Scientist: How does a small helical protein cover a surface where leucines and aromatic rings lie right beside charged arginines? It has to shield the greasy groups from water while leaving the charges solvated or paired. That is the problem on the DUF4143 domain-containing protein from Sulfolobaceae.

The target sequence, possibly one domain of the protein, is: MENAVFLKLARDNQLKGLYYIKGKDFEVDFYDEVNSRLIQVTRASDKVDEREIRGIVKAESLVQAKELLIVTYDVEGVERREGREIRMIPIYKFLLMG

The starting minibinder, 91 residues long, is: NPEALAEMKELLETFKFLENLFLKLAKTKKAKRRIRKIGKKATKKAKKFIAEAEKRKFKSKEELFDFQDEYEDVLHQALLGQQREVIKSHQ

Predicted structure:
């Protein structure tokens, strides 16, 4: 799943402004600087692990992203934490966007 | 599984798009030739994966995930190889 998301983001950004973010207490698969997005990839079905949600929120506090995305296998919805909106989108929809 | 098949086909098209960007960025004919060779080999493998996905009945979600991960790794490793050729052409 992560490799597929990488290829999609690389296409969208024309190979620009993609970073992996790792801190001592958090790890996020992609920071899309071009669109100011943090993107975590998980193989979650039915439910996203709270650790994934907390991790992307923590990363946002350090890099000031405008959009928080979790790409999933089949979970779609919105979660809210600490006044932030976290969008969950199935990978097949994500790959067909835009 | 039609969703998995659609994903795999879209990812191959994405790979082809990225190859064209690498061809534009490469500075030498040697690098362009190597990029095309890597891409041709990867596309041949990817088409075999897609053909198998059209016929195969996967026994579980895990089996399907492992199959798709292997497919994705083929394209990802090819992309990294093409990127290395671009970088070399700028040195």
């Amino acid at each position: 799943m992560e490799n597929a998301v990488f290829l999609k983001l690389a296409r969208d950004n024309q190979l620009k402004g993609l970073y992996y973010i790792k801190g001592k207490d958090f790890e996020v698969d992609f920071y899309d600087e071009v669109n100011s997005r943090l993107i975590q990839v998980t193989r979650a079905s039915d439910k996203v692990d709270e650790r994934e949600i907390r991790g992307i929120v923590k990363a946002e506090s350090l890099v000031q992203a405008k959009e928080l995305l979790i790409v999933t296998y089949d979970v779609e919805g919105v979660e809210r934490r600490e006044g932030r909106e976290i969008r969950m989108i199935p990978i097949y929809k994500f790959l067909l966007m835009g | 599984n039609p969703e998995a098949l659609a994903e795999m086909k879209e990812l191959l098209e994405t790979f082809k798009f990225l190859e064209n960007l690498f061809l534009k960025l490469a500075k030498t004919k040697k690098a362009k030739r190597r990029i095309r060779k890597i891409g041709k080999k990867a596309t041949k493998k990817a088409k075999k994966f897609i053909a198998e996905a059209e016929k195969r009945k996967f026994k579980s979600k895990e089996e399907l995930f492992d199959f798709q991960d292997e497919y994705e790794d083929v394209l990802h490793q090819a992309l990294l190889g093409q990127q290395r050729e671009v970088i070399k052409s700028h040195q």

Colleague: Every structure and outcome here is a prediction, with no binding measurements behind it. The binder's first helix lies across target Leu7, Arg11 and Leu15 and extends to Tyr92, Leu95 and Leu96. Its third helix meets the start of the target chain, along with Arg43 and Tyr73. Each design is compared with the running best, initially the starting sequence.

Scientist: What happens on changing binder Asn1 to Trp, at the tip of the chain?

Colleague: That comes out behind in the prediction and is dropped. Asn1 sits in a loop and only grazes target Tyr73. With tryptophan, the binder cannot be placed reliably, so there are no new contacts to explain the loss.

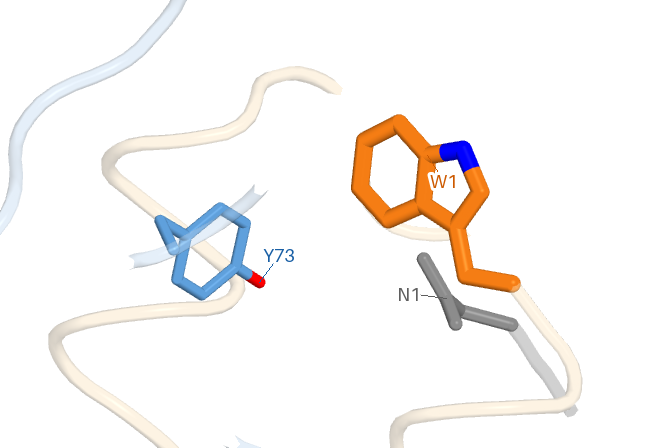
Binder Asn1 to Trp near target Tyr73, with the old side chain gray, the new one orange and the target's residues blue. Each close-up shows one of several predicted models, with close polar atoms joined by dashes; only those that persist from model to model count as bonds in the text.

Scientist: And binder Leu18 to Val, in the first helix?

Colleague: It is predicted to weaken binding, so leucine stays. Leu18 nestles among target Leu7, Ala10, Arg11 and Leu15, while the valine design has an uncertain position on the target. Valine is shorter and less comfortable in a helix, and may leave that space underfilled.

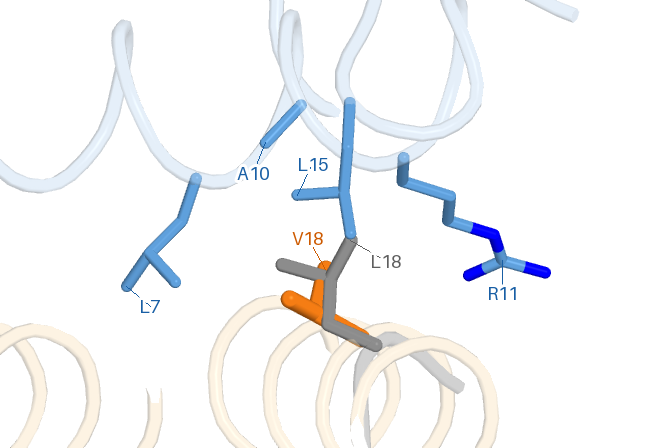
Binder Leu18 to Val among target Leu7, Ala10, Arg11 and Leu15.

Scientist: What about its neighbor, Phe17 to Glu?

Colleague: The prediction is about level, and Phe17 is retained. The ring rests against target Arg11; glutamate also lies along that arginine and adds a salt bridge. The charge pair may only repay the cost of losing the ring and displacing water.

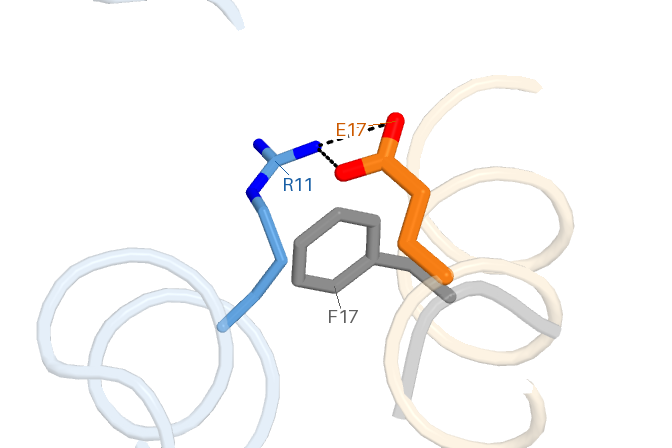
Binder Phe17 to Glu beside target Arg11.

Scientist: How does binder Leu18 to Tyr fare?

Colleague: This design falls behind in the prediction and is set aside. Leucine's fit between target Leu7 and Leu15 gives way to a complex too uncertain to interpret. With both smaller valine and larger tyrosine losing, the site seems to select for leucine's size and shape.

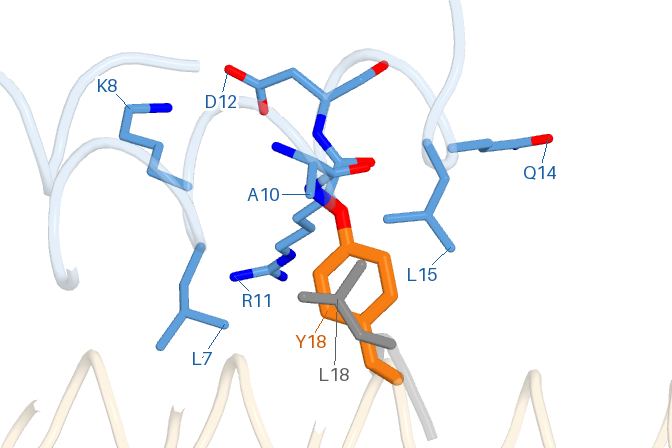
Binder Leu18 to Tyr, with target residues including Leu7, Ala10, Arg11 and Leu15.

Scientist: Early in the first helix, what does Glu3 to Lys do?

Colleague: It is predicted to strengthen binding, and the running best now carries Lys3. Glutamate scarcely reaches target Tyr92, whereas lysine lies against it. Lysine's longer run of methylene groups probably suits the ring, and its charged tip can stay in water.

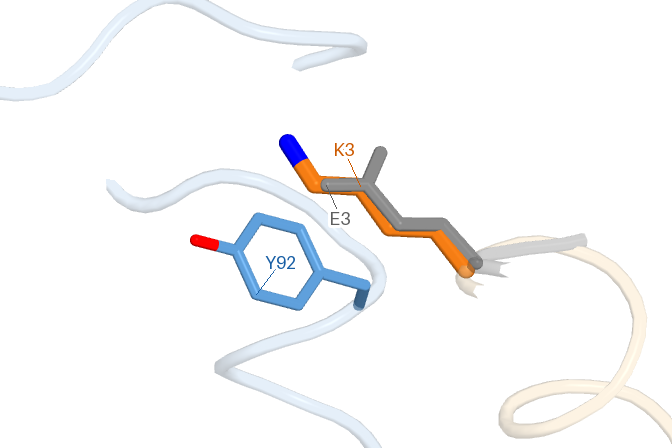
Binder Glu3 to Lys beside target Tyr92.

Scientist: And Thr14 to Ile, midway along that helix?

Colleague: That comes out ahead in the prediction and is carried forward. Threonine touches target Leu7 and Arg11. Isoleucine keeps both and adds Lys8, while binder Leu75 also settles against target Leu7. Replacing a hydroxyl with hydrocarbon plausibly suits this patch, because the stems of lysine and arginine offer nonpolar surface too.

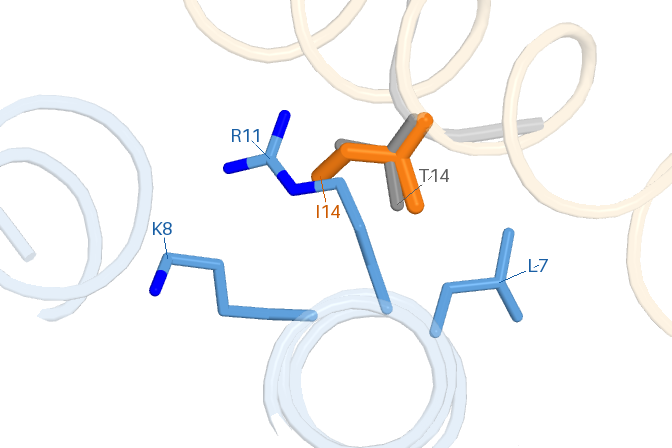
Binder Thr14 to Ile with target Leu7, Lys8 and Arg11.

Scientist: Over on the third helix, what comes of His76 to Tyr?

Colleague: Predicted binding hardly moves, so histidine remains. His76 hydrogen-bonds to target Asn3 and sits against Asn3 and Phe6. Tyrosine keeps that packing and reaches Leu7, but gives up the hydrogen bond. The gain and loss may roughly cancel.

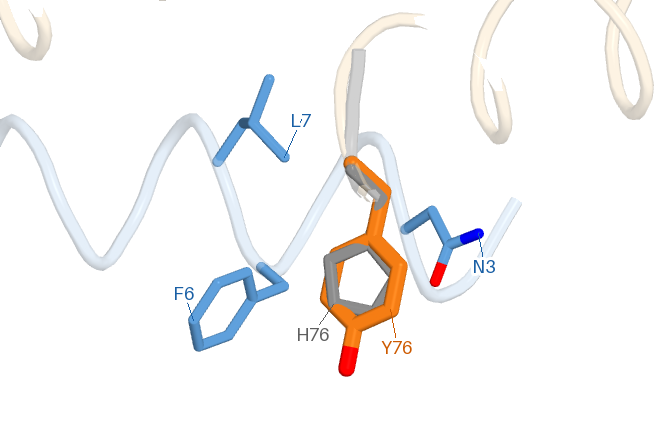
Binder His76 to Tyr with target Asn3, Phe6 and Leu7.

Scientist: What about Glu10 to Leu, in the binder's first helix?

Colleague: Weaker binding is predicted, and Glu10 stays. Glutamate forms a salt bridge with target Arg11 while leaning on Leu96. Leucine touches both Leu95 and Leu96 but cannot pair with the arginine. The extra nonpolar contact apparently does not make up for that.

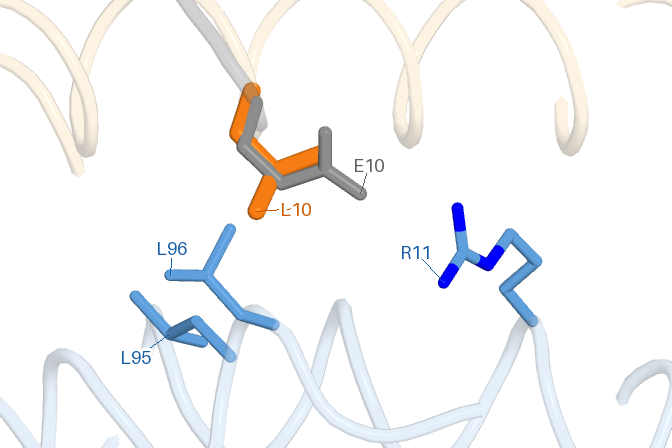
Binder Glu10 to Leu with target Arg11, Leu95 and Leu96.

Scientist: One turn earlier, how does Glu7 to Met do?

Colleague: It comes out far ahead in the prediction and becomes part of the running best. Glutamate lies against target Tyr92 and Leu95; methionine extends that contact to Ile91 and Leu96. A carboxylate is costly to bury on such a hydrophobic patch. A flexible, uncharged side chain probably removes that cost while fitting the surface more fully.

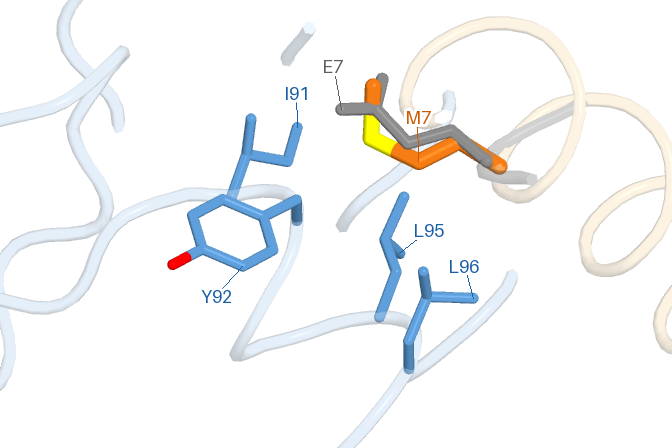
Binder Glu7 to Met with target Ile91, Tyr92, Leu95 and Leu96.

Scientist: And next door, Ala6 to Leu?

Colleague: That is predicted to weaken binding greatly, so alanine is kept. Ala6 just brushes target Leu96. Leucine makes fuller contact with it, and binder His76 and Leu79 pick up target Leu7. These additions do not explain the loss. Bulk here might shift how the helix sits, but that is a guess.

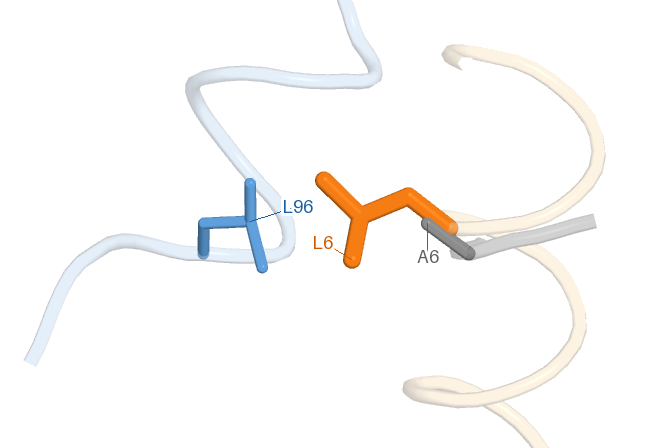
Binder Ala6 to Leu beside target Leu96.

Scientist: Farther along the first helix, what about Leu25 to Ala?

Colleague: The two designs are roughly tied in the prediction, and Leu25 stays. Leucine only skims target Leu15, and alanine has no lasting contact. That marginal touch seems to contribute little.

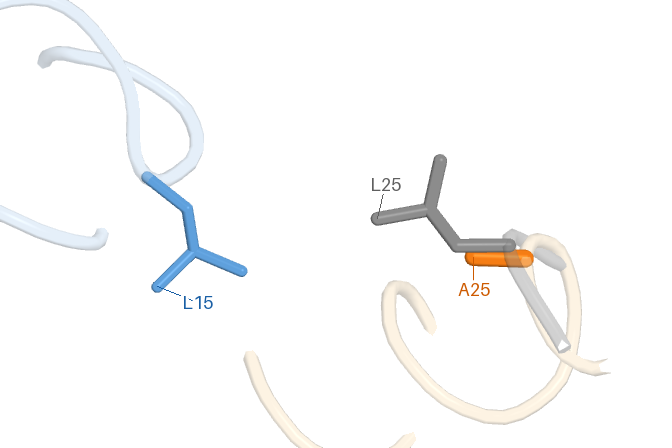
Binder Leu25 to Ala near target Leu15.

Scientist: What does Glu70 to Gly do in the third helix?

Colleague: It leaves predicted binding about the same and is not adopted. Neither residue engages the target steadily. Binder Asp69 loses its hydrogen bond to the backbone of target Met1, which suggests that this bond is dispensable.

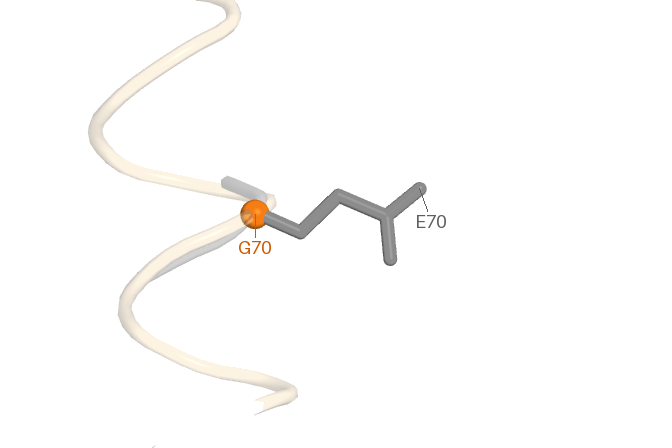
Binder Glu70 to Gly, with no target residue near enough to draw.

Scientist: How about binder Ile14 to Val?

Colleague: Valine comes out behind in the prediction, leaving isoleucine in place. It still meets target Leu7 and Arg11 but, being a carbon shorter, misses Lys8. That reach may be useful in this version of the binder.

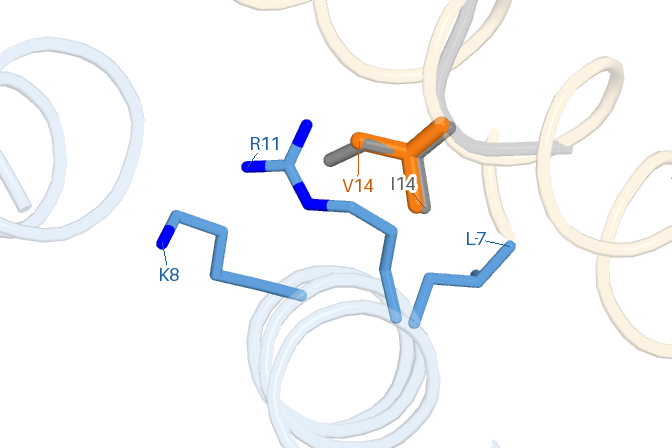
Binder Ile14 to Val with target Leu7, Lys8 and Arg11.

Scientist: And Leu79 to Tyr, in the third helix?

Colleague: Stronger binding is predicted, and Tyr79 joins the running best. In the design it replaces, Leu79 rests only on target Phe6, whereas tyrosine spans Phe6, Leu7 and Leu15. Binder Leu75 loses its packing against target Leu7, but the broad ring appears to cover this hydrophobic stretch well enough to outweigh that.

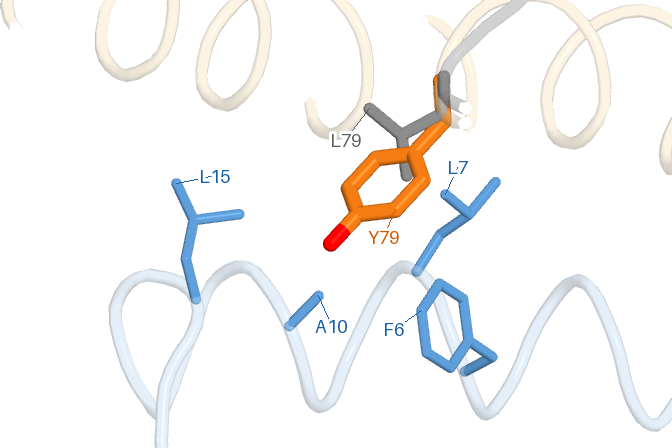
Binder Leu79 to Tyr with target Phe6, Leu7, Ala10 and Leu15.

Scientist: A turn back along that helix, what about Leu75 to Trp?

Colleague: There is no clear difference in the prediction, so leucine remains. Leu75 now hardly reaches target Leu7. Tryptophan restores that contact, and binder Phe17 gains target Gln14. However, binder His76 loses its hydrogen bond to target Asn3 and its contact with Phe6, so the large ring may gain ground at a neighbor's expense.

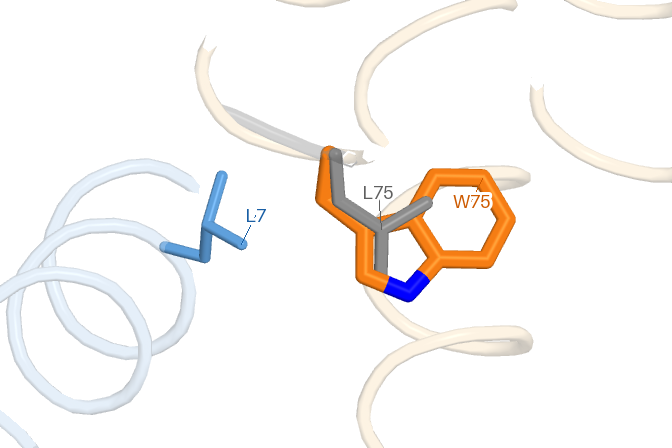
Binder Leu75 to Trp beside target Leu7.

Scientist: And Leu75 to Lys?

Colleague: This change is predicted to weaken binding and is discarded. Like leucine, lysine only grazes target Leu7, but binder Leu18 also loses contact with target Leu15. Since tryptophan is tolerated, the likelier trouble is a charge beside the hydrophobic patch rather than size.

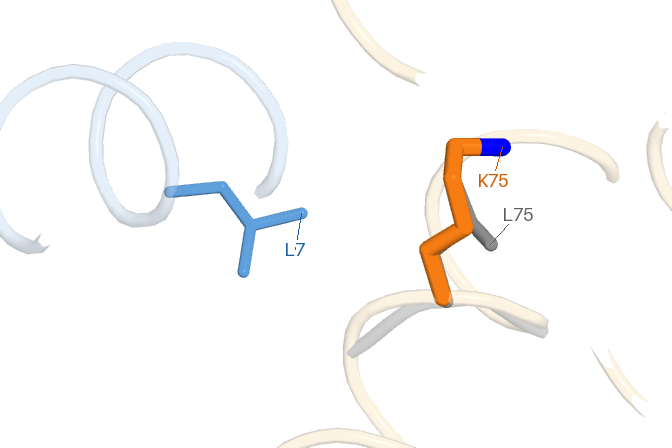
Binder Leu75 to Lys beside target Leu7.

Scientist: What happens with Gln68 to Leu, also in the third helix?

Colleague: The design comes out behind in the prediction, and Gln68 is retained. Neither side chain holds a steady contact with the target. Elsewhere, binder Glu10 gains target Leu95, binder Lys61 forms a salt bridge with target Asp74, and binder Glu72 meets target Met1. Those gains leave the result unexplained.

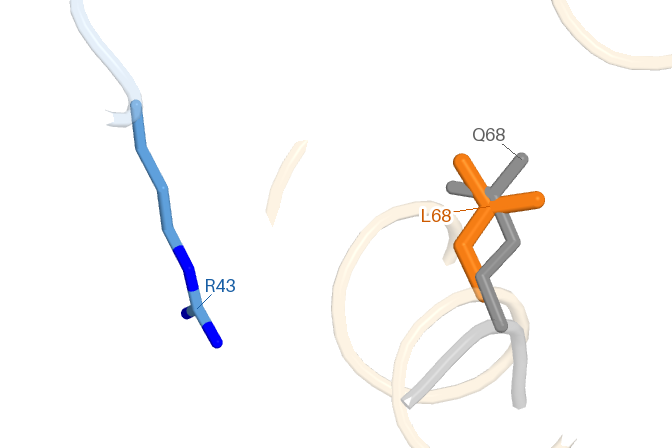
Binder Gln68 to Leu near target Arg43.

Scientist: With Tyr79 now in the binder, how does Ile14 to Val compare?

Colleague: This time the prediction is about even, and Ile14 stays. Valine again keeps target Leu7 and Arg11 and loses Lys8, so the local contacts do not account for the different outcome. Tyr79 may make the loss easier to bear, or isoleucine's advantage may be too small to appear consistently.

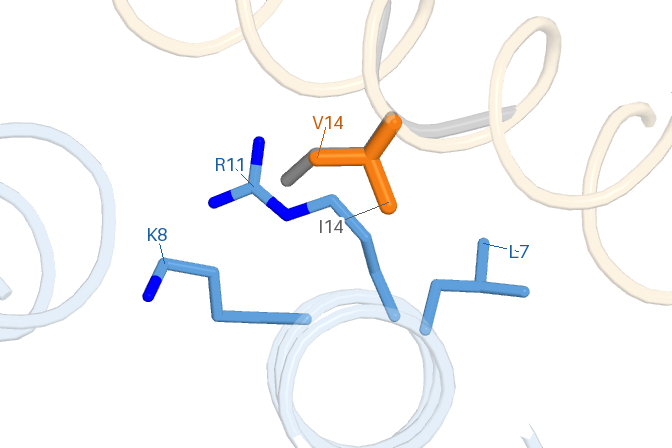
Binder Ile14 to Val beside target Leu7, Lys8 and Arg11.

Scientist: What about Phe22 to Asn, in the first helix?

Colleague: Binding is predicted to weaken, so phenylalanine is kept. Its ring lies against target Leu15, which the smaller, polar asparagine scarcely reaches. That probably leaves a hydrophobic side chain less well covered.

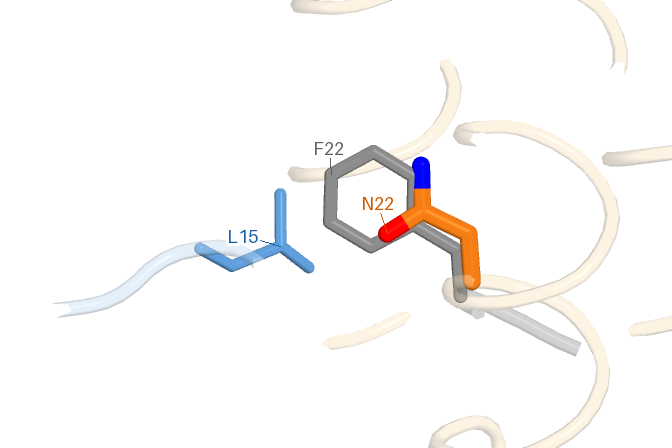
Binder Phe22 to Asn beside target Leu15.

Scientist: Which design is best overall?

Colleague: The one combining Glu3 to Lys, Glu7 to Met, Thr14 to Ile and Leu79 to Tyr. It comes out far ahead of the start in the prediction, and its interface is modelled with confidence.

Its sequence is: NPKALAMMKELLEIFKFLENLFLKLAKTKKAKRRIRKIGKKATKKAKKFIAEAEKRKFKSKEELFDFQDEYEDVLHQAYLGQQREVIKSHQ

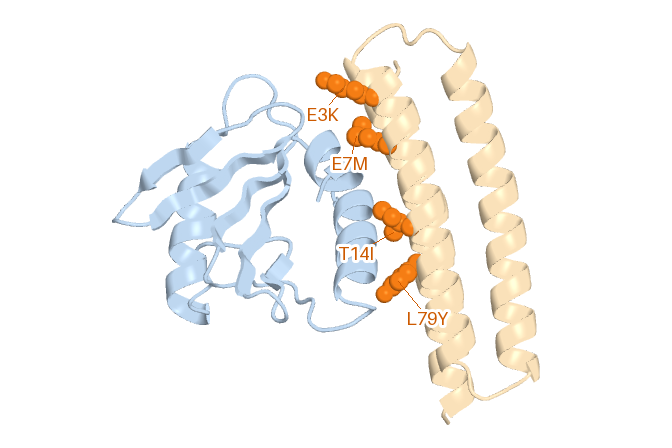
The whole final complex, with the target pale blue, the binder pale orange and the side chains that differ from the start as orange spheres.

Scientist: So what does this target want from a binder?

Colleague: The predictions favor well-fitted nonpolar cover over two patches. On target Ile91, Tyr92 and Leu95, they favor a flexible hydrophobic residue at binder position 7, where methionine gives the largest gain, with Lys3 alongside target Tyr92. Across target Phe6, Leu7 and Leu15, they favor leucine at binder position 18 and aromatic rings at 22 and 79. Position 14 suits a branched hydrocarbon, with isoleucine a safer choice than valine.

Among polar contacts, they favor keeping binder Glu10 paired with target Arg11. Position 17 accepts phenylalanine or glutamate, and 76 accepts histidine or tyrosine. Binder Phe65 against target Arg43 and Tyr73, binder Asp69 paired with Arg43, and binder Glu72 bonded to the target's backbone complete the modelled interface, though no design here replaces them.

The changes to avoid, going by the predictions, are valine or tyrosine at 18, a small polar residue at 22, lysine at 75, tryptophan at 1, and leucine at 10, 68 or especially 6. Added hydrophobic bulk is favored where it fits a nonpolar patch of the target and leaves the binder's Glu10 salt bridge intact.